# Redesigning a nanobody against a DUF4326 domain-containing protein

The target, a DUF4326 domain-containing protein: MPERIQLRRTKGWRKPAGAIVVARPTKWGNPFTVAGAIEAEYENPQRACVNHFRAWLEGADAYDDSYEIRGPRGRVNSYNRRWILEDLDELRGHDLACWCPLDQPCHADVLLEFANRGPLATTADPTPHERSKSDAALLPGRSRHDLPG

The starting nanobody, numbered sequentially along its chain: EVQLLESGGGEVQPGGSLRLSCAASGFTVSNYFMSWYRQAPGKQREWVSIIDLFGDTGYAESVKGRFTISRDNAKNTLYLQMSSLRAEDTAVYYCARPLYPVSDYTRSRSSIYWGQGTLVTVKP

This is the structural model for those sequences.
Amino acid sequence: MPERIQLRRTKGWRKPAGAIVVARPTKWGNPFTVAGAIEAEYENPQRACVNHFRAWLEGADAYDDSYEIRGPRGRVNSYNRRWILEDLDELRGHDLACWCPLDQPCHADVLLEFANRGPLATTADPTPHERSKSDAALLPGRSRHDLPG
Amino acid sequence: EVQLLESGGGEVQPGGSLRLSCAASGFTVSNYFMSWYRQAPGKQREWVSIIDLFGDTGYAESVKGRFTISRDNAKNTLYLQMSSLRAEDTAVYYCARPLYPVSDYTRSRSSIYWGQGTLVTVKP
């Protein structure tokens, strides 16, 4: 059964072969950050981020399809729910790695559930439109805060 | 067309209570984040409270324990129950339909819908 794996920074630790990293800045990253949930003063910020990620992938109208998140080094990455859903089969059957402690909720748990539900009989025939979207590679970060948070 | 219409503002004594209402049309409030903001004279507009799709709520530290956000899905209406009011709560209060604010690093570009505002004055 595919499982969530915690990424480690300890000397000598290596990610198991075949596990897929789903943390930011990969395309699988959760744009609903713990910092944002703390700023909004959620009682359980980690759980809130995971709940938002789930509702986002479920298509709730409350969310944009895409978010641009600036990383600590200044690079801006786009996170798009349609791209995640189009590419979900890439995750099927793989362990998923993220930084979250295993005793905490993580968006990787949502990805495990979504990628491994149902039989592969719904796999579409191959098309040229794979997960590598030129739009994602060309999106510069430029969003400004519209409201105090 | 999305519209947000606030009501319930007025003058109140310190320690008093008011309930603000925000009647929404053009969408179902329970399917969205809904927020209250306020703007005191000469100050920037500041976030007060949010309620999300799950009914979970958040409050600015300055209003925690005194203000309660809620909604009535049958009336498609957002509320802010304000209690223990202080002079510093004097402001124009705005109902909003935001998107969830992401981290401080980058913000969403989607439209935020605003009401016209309702004035709350707490007498000195």
């Amino acid at each position: 059964m595919p499982e969530r794996i915690q990424l480690r920074r300890t000397k000598g630790w290596r990610k198991p072969a075949g596990a897929i990293v789903v943390a930011r800045p990969t395309k699988w990253g959760n744009p609903f950050t713990v910092a944002g949930a703390i700023e909004a003063e959620y009682e359980n910020p980690q759980r809130a981020c995971v709940n938002h990620f789930r509702a986002w992938l479920e298509g709730a109208d409350a969310y944009d399809d895409s978010y641009e998140i600036r990383g600590p080094r200044g690079r801006v990455n786009s996170y798009n729910r349609r791209w995640i859903l189009e590419d979900l089969d890439e995750l099927r059957g793989h362990d998923l790695a993220c930084w979250c402690p295993l005793d905490q909720p993580c968006h990787a748990d949502v990805l495990l559930e979504f990628a491994n539900r149902g039989p592969l009989a719904t796999t579409a025939d191959p098309t040229p439109h794979e997960r590598s979207k030129s739009d994602a590679a060309l999106l510069p970060g430029r969003s400004r805060h519209d409201l105090p948070g | 067309e999305v519209q947000l219409l606030e009501s319930g503002g007025g003058e109140v004594q310190p320690g008093g209570s008011l309930r603000l209402s925000c009647a929404a049309s053009g969408f179902t409030v329970s399917n969205y984040f809904m927020s209250w903001y306020r703007q005191a004279p000469g100050k920037q507009r500041e976030w007060v409270s949010i309620i999300d799709l799950f009914g979970d709520t958040g409050y600015a530290e300055s209003v925690k324990g005194r203000f309660t956000i809620s909604r009535d899905n049958a009336k498609n209406t957002l509320y802010l129950q304000m209690s223990s009011l202080r002079a510093e709560d004097t402001a124009v209060y705005y109902c909003a339909r935001p998107l969830y604010p992401v981290s401080d690093y980058t913000r969403s570009r989607s439209s935020i819908y605003w009401g016209q505002g309702t004035l709350v004055t707490v007498k000195p």

All structures and binding effects here are model predictions, and experiments might show something different.

## 1. p.Tyr100Phe/p.Ser108Arg

The CDR3 pair p.Tyr100Phe/p.Ser108Arg was predicted to be deleterious. In the starting nanobody, Tyr100 lay against target Phe32, Tyr42 and His52, while Ser108 hydrogen-bonded to target Asp64. The variant could not be placed reliably on the target. Losing either hydroxyl, or adding a bulky arginine, could have been responsible, and the starting design remained the parent.

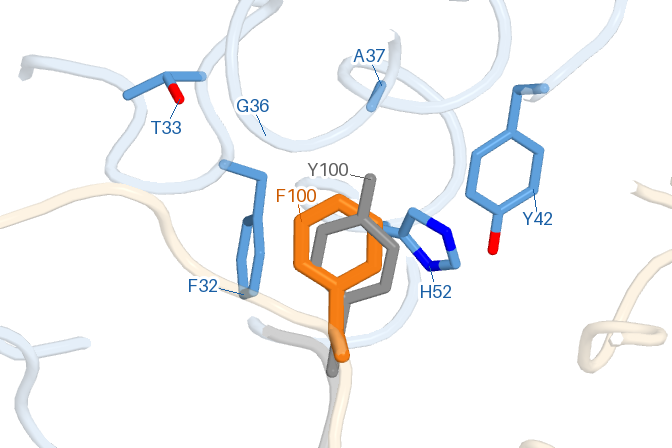
The p.Tyr100Phe change, with the old side chain gray, the new one orange, and target residues including Phe32, Tyr42 and His52 blue. The close-ups each come from a single predicted structure, whose polar contacts are dashed; only those that persist from model to model count as bonds in the text.

## 2. p.Phe33Leu/p.Arg107Thr

The variant p.Phe33Leu/p.Arg107Thr came out behind in the prediction. Phe33 in CDR1 had rested against target His52, Ala62 and Tyr63, whereas leucine only grazed target Tyr42 and His52. In CDR3, Thr107 formed a hydrogen bond to target Glu68, which arginine had merely brushed, and Asp104 reached target Arg70. Those gains apparently could not repay the loss of a broad ring among the target's aromatic side chains.

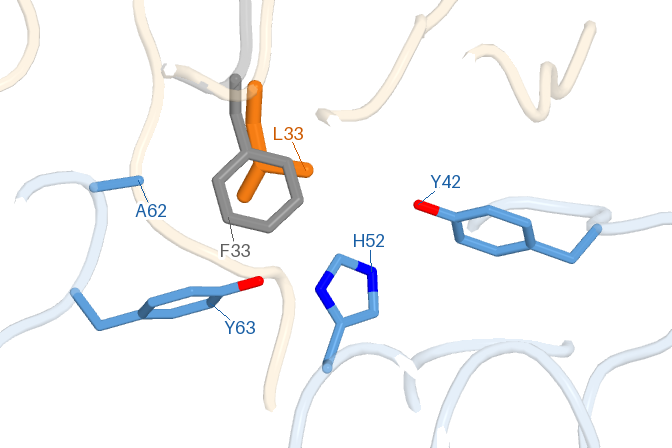
The p.Phe33Leu change beside target Tyr42, His52, Ala62 and Tyr63.

## 3. p.Thr106Ser/p.Arg107Pro

Together, p.Thr106Ser/p.Arg107Pro were predicted to be neutral and were not kept. In the parent's CDR3, Thr106 made no lasting contact and Arg107 only skimmed target Glu68. Neither replacement engaged the target. The nanobody shifted and its Tyr105 left target Arg70, suggesting that this contact contributed little.

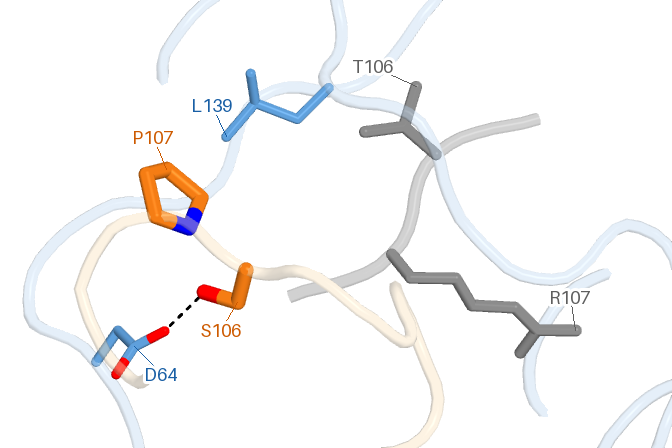
The p.Thr106Ser/p.Arg107Pro changes with target Asp64 and Leu139, the parent superposed on the new pose.

## 4. p.Asp56Asn/p.Gly58Arg/p.Tyr105Phe

The prediction put p.Asp56Asn/p.Gly58Arg/p.Tyr105Phe level with the parent, which was retained. In CDR2, Asn56 lay against target Tyr42 as aspartate had. Where Gly58 had scarcely reached target Ala40 and Glu41, arginine leaned on both and hydrogen-bonded to the Ala40 backbone. Meanwhile the pose moved, and nanobody residue 105 lost its contact with target Arg70. The effects may have cancelled, or each may have been small here.

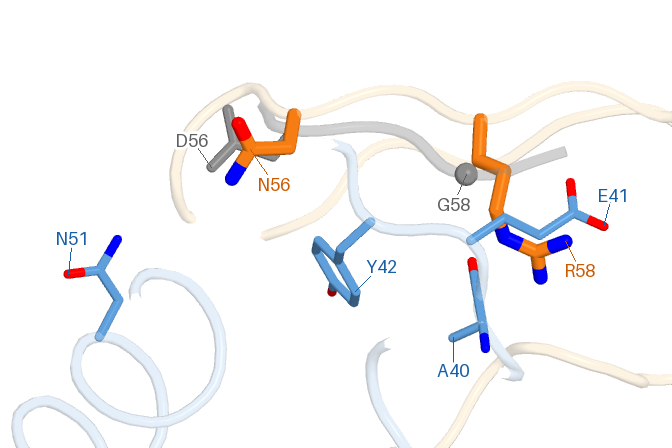
The p.Asp56Asn/p.Gly58Arg changes near target Ala40, Glu41, Tyr42 and Asn51.

## 5. p.Ser103Gln/p.Thr106Leu/p.Ser108Gly

The CDR3 variant p.Ser103Gln/p.Thr106Leu/p.Ser108Gly was predicted to be neutral and was set aside. From previously unengaged positions, Gln103 met target Ala35 and Leu106 brushed target Arg70, while nanobody Val102 gained contact with target Phe32. In exchange, Gly108 gave up the hydrogen bond to target Asp64, and nanobody Tyr105 parted from Arg70. The Ser108 hydrogen bond thus seemed dispensable, at least with other contacts on offer.

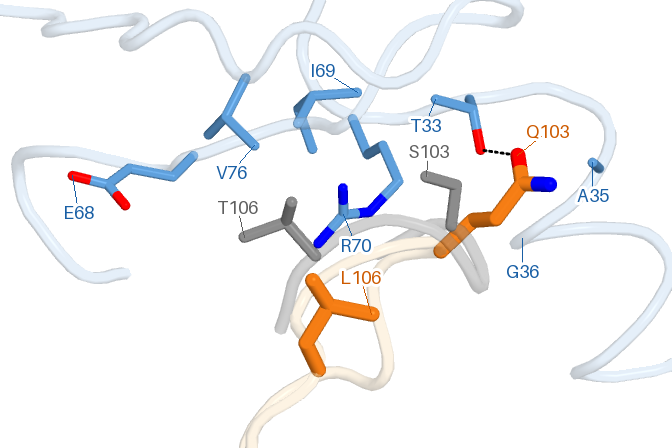
The p.Ser103Gln/p.Thr106Leu changes among target residues including Ala35, Glu68 and Arg70.

## 6. p.Tyr100Leu

On its own, p.Tyr100Leu was predicted to be deleterious. The tyrosine had sat among target Phe32, Tyr42 and His52, and with leucine no dependable binding pose emerged. Leucine is hydrophobic but shorter and branched, with neither a flat face nor a hydroxyl. This aromatic patch probably required more than a greasy side chain.

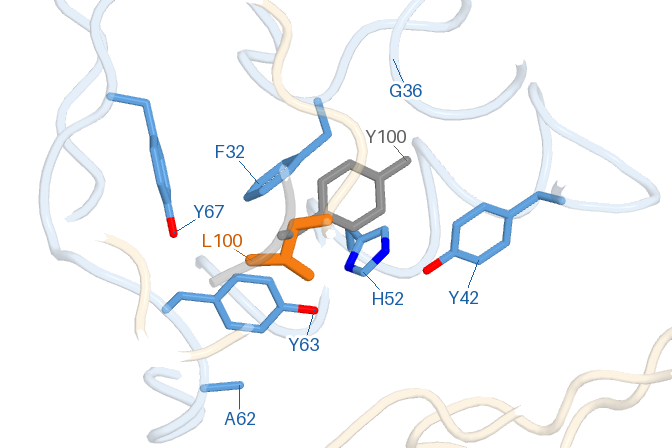
The p.Tyr100Leu change with surrounding target residues, including Phe32, Tyr42 and His52.

## 7. p.Tyr100Leu/p.Arg107Pro

The combination p.Tyr100Leu/p.Arg107Pro also fell behind the parent in the prediction. It removed the ring that met target Phe32, Tyr42 and His52, along with the arginine that skimmed target Glu68, and left the pose uncertain. Since the proline had been tolerated in variant 3 and the leucine had done harm alone, position 100 was the likelier cause.

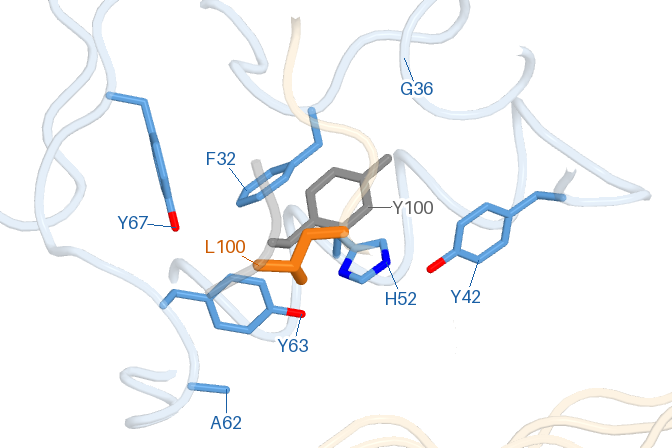
The p.Tyr100Leu change near target Phe32, Tyr42, His52 and Tyr63.

## 8. p.Pro98Leu/p.Ser103Asp/p.Tyr105Phe

With p.Pro98Leu/p.Ser103Asp/p.Tyr105Phe, the nanobody came out ahead in the prediction and became the new parent. None of the new CDR3 residues held a steady contact, and the one between Tyr105 and target Arg70 disappeared. However, the pose adjusted, and nanobody Tyr100 gained a main-chain hydrogen bond with the backbone of target Ala62. The benefit may have been indirect, through a reshaped loop. Replacing a proline relaxes backbone constraints, but no single change could be credited.

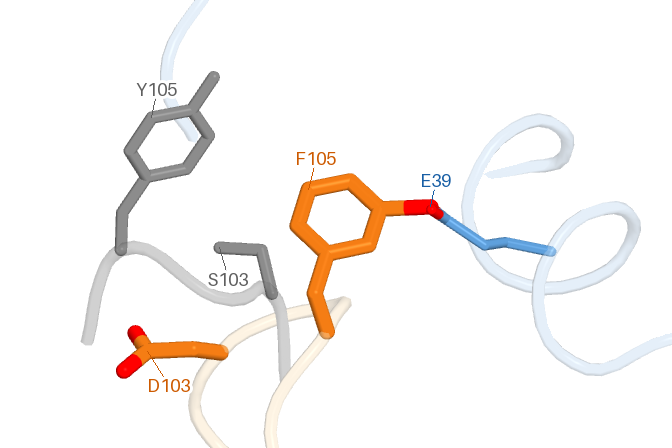
The p.Ser103Asp/p.Tyr105Phe changes with target Glu39, the previous parent superposed on the new pose.

## 9. p.Phe54Tyr

The single change p.Phe54Tyr was predicted to be strongly deleterious. In the parent, this CDR2 phenylalanine lay against Asn51 and Ala55 on a target helix, but the tyrosine variant had no trustworthy pose. The only chemical difference was a hydroxyl at the ring tip, which may have lacked either room or a hydrogen-bonding partner against the helix.

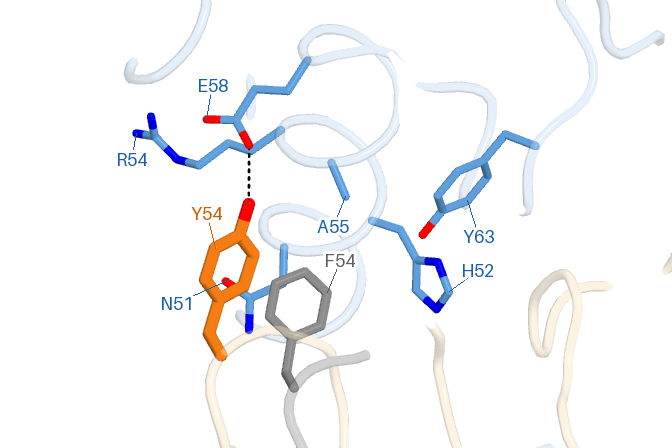
The p.Phe54Tyr change facing target residues including Asn51, His52 and Ala55.

## 10. p.Asp52Ile/p.Phe54Asn/p.Tyr100Gln

The triple change p.Asp52Ile/p.Phe54Asn/p.Tyr100Gln came out far behind in the prediction. Nanobody Asp52 had hydrogen-bonded to target Tyr42 and touched His52, and Phe54 had covered target Asn51 and Ala55. Nanobody Tyr100 had nestled among target Phe32, His52, Tyr63 and Tyr67. No reliable complex was obtained after the changes. Removing a hydrogen-bond acceptor and both rings probably dismantled much of the interface, though the blame could not be apportioned.

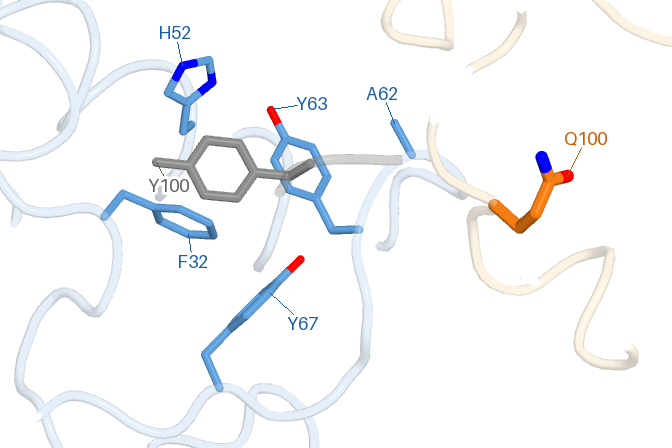
The p.Tyr100Gln change, overlaid on the parent's pose, with target Phe32, His52, Ala62, Tyr63 and Tyr67.

## 11. p.Gly58Arg

Tested alone, p.Gly58Arg was predicted to be beneficial and was carried forward. Glycine had made no stable contact, whereas arginine lay along target Ala40 and Glu41 and hydrogen-bonded to the Ala40 backbone. A long, positive hydrogen-bond donor plausibly suited this acidic edge. As the pose shifted, framework Glu61 escaped its unfavorable proximity to target Glu41, although nanobody Asp52 lost contact with target His52. The same arginine contacts had brought no net gain in variant 4, so their value appeared to depend on the surrounding sequence.

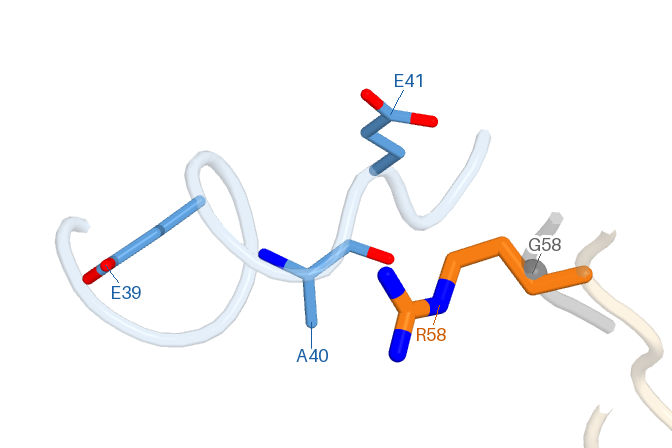
The p.Gly58Arg change alongside target Glu39, Ala40 and Glu41.

## 12. p.Tyr32Arg/p.Tyr100Val

The prediction placed p.Tyr32Arg/p.Tyr100Val far behind the new parent. In CDR1, Arg32 preserved the tyrosine's contacts with target Asp61 and Ala62, adding a salt bridge to Asp61 and a hydrogen bond to its backbone. Val100, however, retained only target Tyr63, losing Phe32, His52 and the main-chain bond to Ala62.

In the altered pose, nanobody Phe33 came away from target Ala62 and Tyr63, and nanobody Leu53 from Ala62, although Val102 reached target Phe32. The added polar contacts seemingly could not compensate for a disrupted aromatic core.

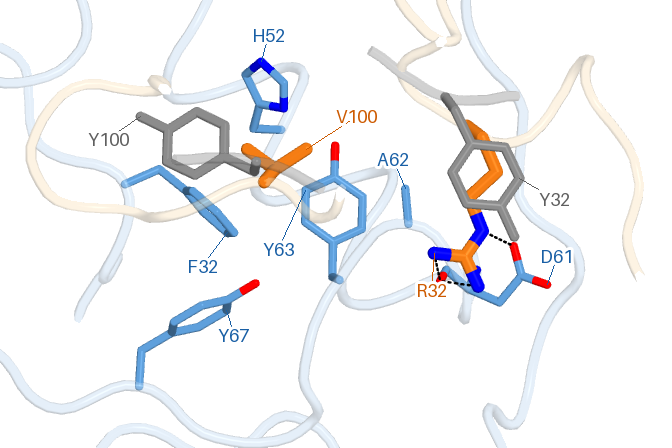
The p.Tyr32Arg/p.Tyr100Val changes with target residues including Phe32, His52, Asp61 and Tyr63.

## 13. p.Leu99Lys/p.Tyr100Leu

The adjacent changes p.Leu99Lys/p.Tyr100Leu were predicted to be deleterious. Lys99 touched target Ala62 just as leucine had. In a shifted pose, Leu100 kept target Phe32 and the main-chain bond to Ala62, and added a backbone hydrogen bond to target Tyr67, but no longer reached His52 or Tyr63. This again suggested that the ring supplied packing that backbone bonds could not replace.

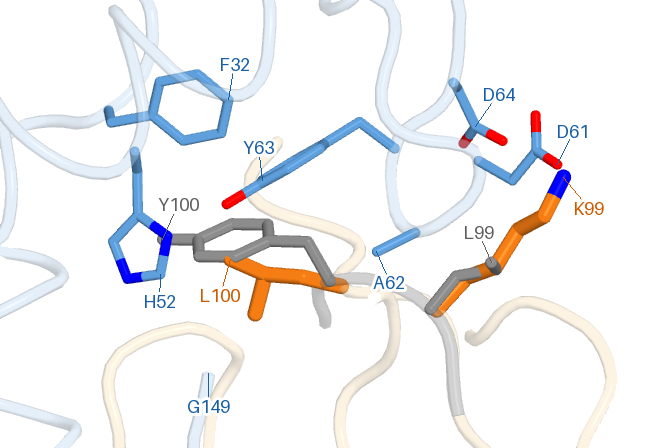
The p.Leu99Lys/p.Tyr100Leu changes near target Phe32, His52, Ala62 and Tyr63, the parent superposed on the new pose.

## 14. p.Ser111His

The change p.Ser111His was neutral in the prediction and was not adopted. Neither serine nor histidine at this late CDR3 position made a persistent contact with the target, so the larger side chain presumably had little to gain or disturb.

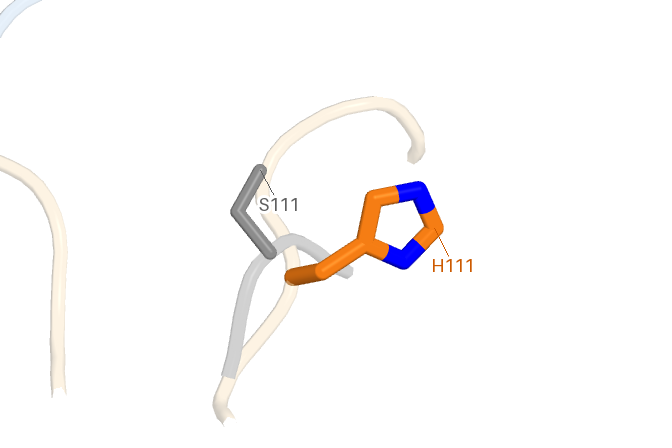
The p.Ser111His change, with no target residue near enough to be drawn.

## 15. p.Phe33Arg/p.Leu53Asp

A strongly deleterious effect was predicted for p.Phe33Arg/p.Leu53Asp. Both original nanobody residues had pressed against target Ala62 and Tyr63, with Phe33 also meeting His52. The variant docked differently, with Arg33 against target Ala40 and Tyr42, and Asp53 hydrogen-bonded to target Tyr42 and His52. Charged groups are costly to bury, which may explain why they found other partners as the original hydrophobic packing was lost.

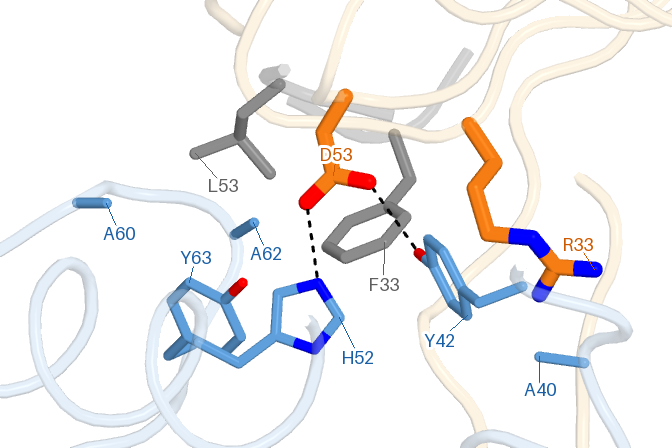
The p.Phe33Arg/p.Leu53Asp changes with target residues including Ala40, Tyr42, His52 and Tyr63.

## 16. p.Asp56Asn/p.Asp104Gly

The variant p.Asp56Asn/p.Asp104Gly came out ahead in the prediction and replaced the parent. The contacts did not explain why: nanobody residue 56 lay against target Tyr42 before and after, and residue 104 stayed unengaged. Shedding negative charge may have helped against a site rich in acidic residues, but neither change was tested alone.

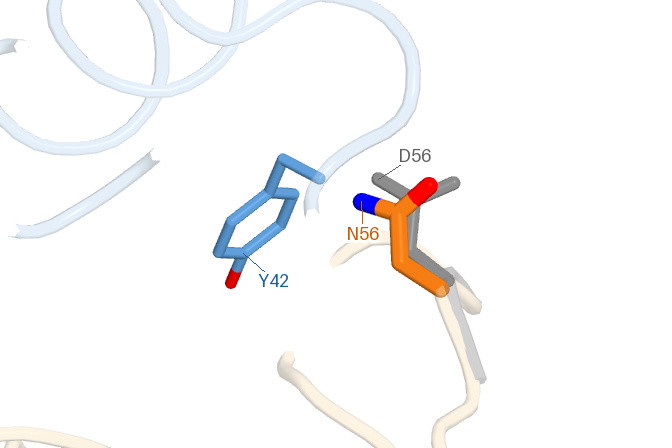
The p.Asp56Asn change next to target Tyr42.

## 17. p.Leu53Ile/p.Val102Ser

The pair p.Leu53Ile/p.Val102Ser was predicted to be beneficial, and both changes were kept. In CDR2, Ile53 held on to target Tyr63 but released Ala62, while Ser102 in CDR3 touched target Tyr67 as valine had. The nanobody resettled, and its Asn31 formed a main-chain hydrogen bond with the backbone of target Ala62. That bond may account for the gain, although it was unclear which change permitted it.

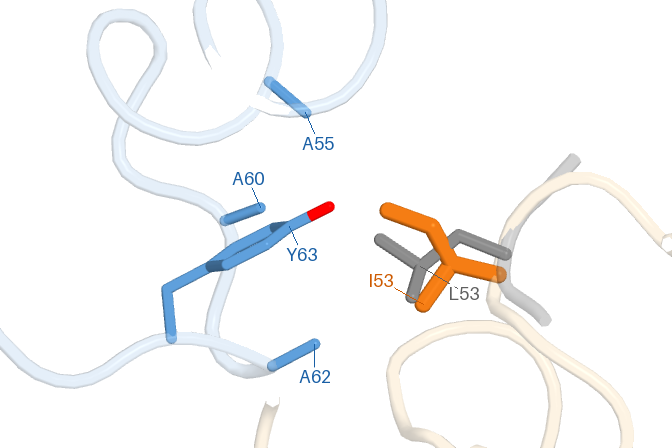
The p.Leu53Ile change near target Ala55, Ala60, Ala62 and Tyr63.

## The final design and what the target favored

Variant 17 was the best overall, far ahead of the starting nanobody in the prediction and with a confidently modelled interface. It carried p.Leu53Ile/p.Asp56Asn/p.Gly58Arg/p.Pro98Leu/p.Val102Ser/p.Ser103Asp/p.Asp104Gly/p.Tyr105Phe.

Its sequence: EVQLLESGGGEVQPGGSLRLSCAASGFTVSNYFMSWYRQAPGKQREWVSIIDIFGNTRYAESVKGRFTISRDNAKNTLYLQMSSLRAEDTAVYYCARLLYPSDGFTRSRSSIYWGQGTLVTVKP

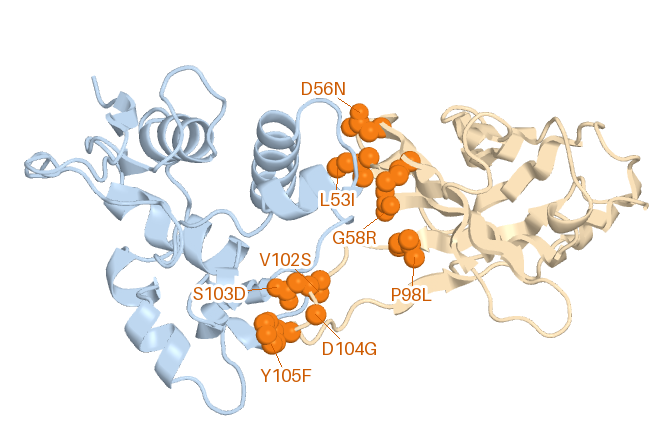
The final complex, with the target pale blue, the nanobody pale orange and side chains that differ from the start as orange spheres.

The predictions favored an aromatic core on the binder: Tyr100 among target Phe32, His52, Tyr63 and Tyr67; Phe33 against target His52, Ala62 and Tyr63; and Phe54 on the target helix at Asn51, His52 and Ala55. An aliphatic residue at binder position 53 completed the packing on Tyr63. Target Ala62 was a focal point, touched by binder Tyr32 and Leu99 and hydrogen-bonded to the backbones of Asn31 and Tyr100.

Around that core, the favored design used polar side chains, with Asp52 and Asn56 meeting target Tyr42, and positive ones, Arg58 and framework Lys64, beside target Glu41. Binder positions 102 to 108 and 111 were generally more tolerant, and some predicted gains came with a changed pose rather than new side-chain contacts.

The predictions argued against smaller side chains at binder position 100 and against even an added hydroxyl on Phe54. From combined changes only, they also disfavored shrinking Phe33 or placing charges at positions 33 and 53. New salt bridges and hydrogen bonds did not rescue any variant that gave up one of the core rings.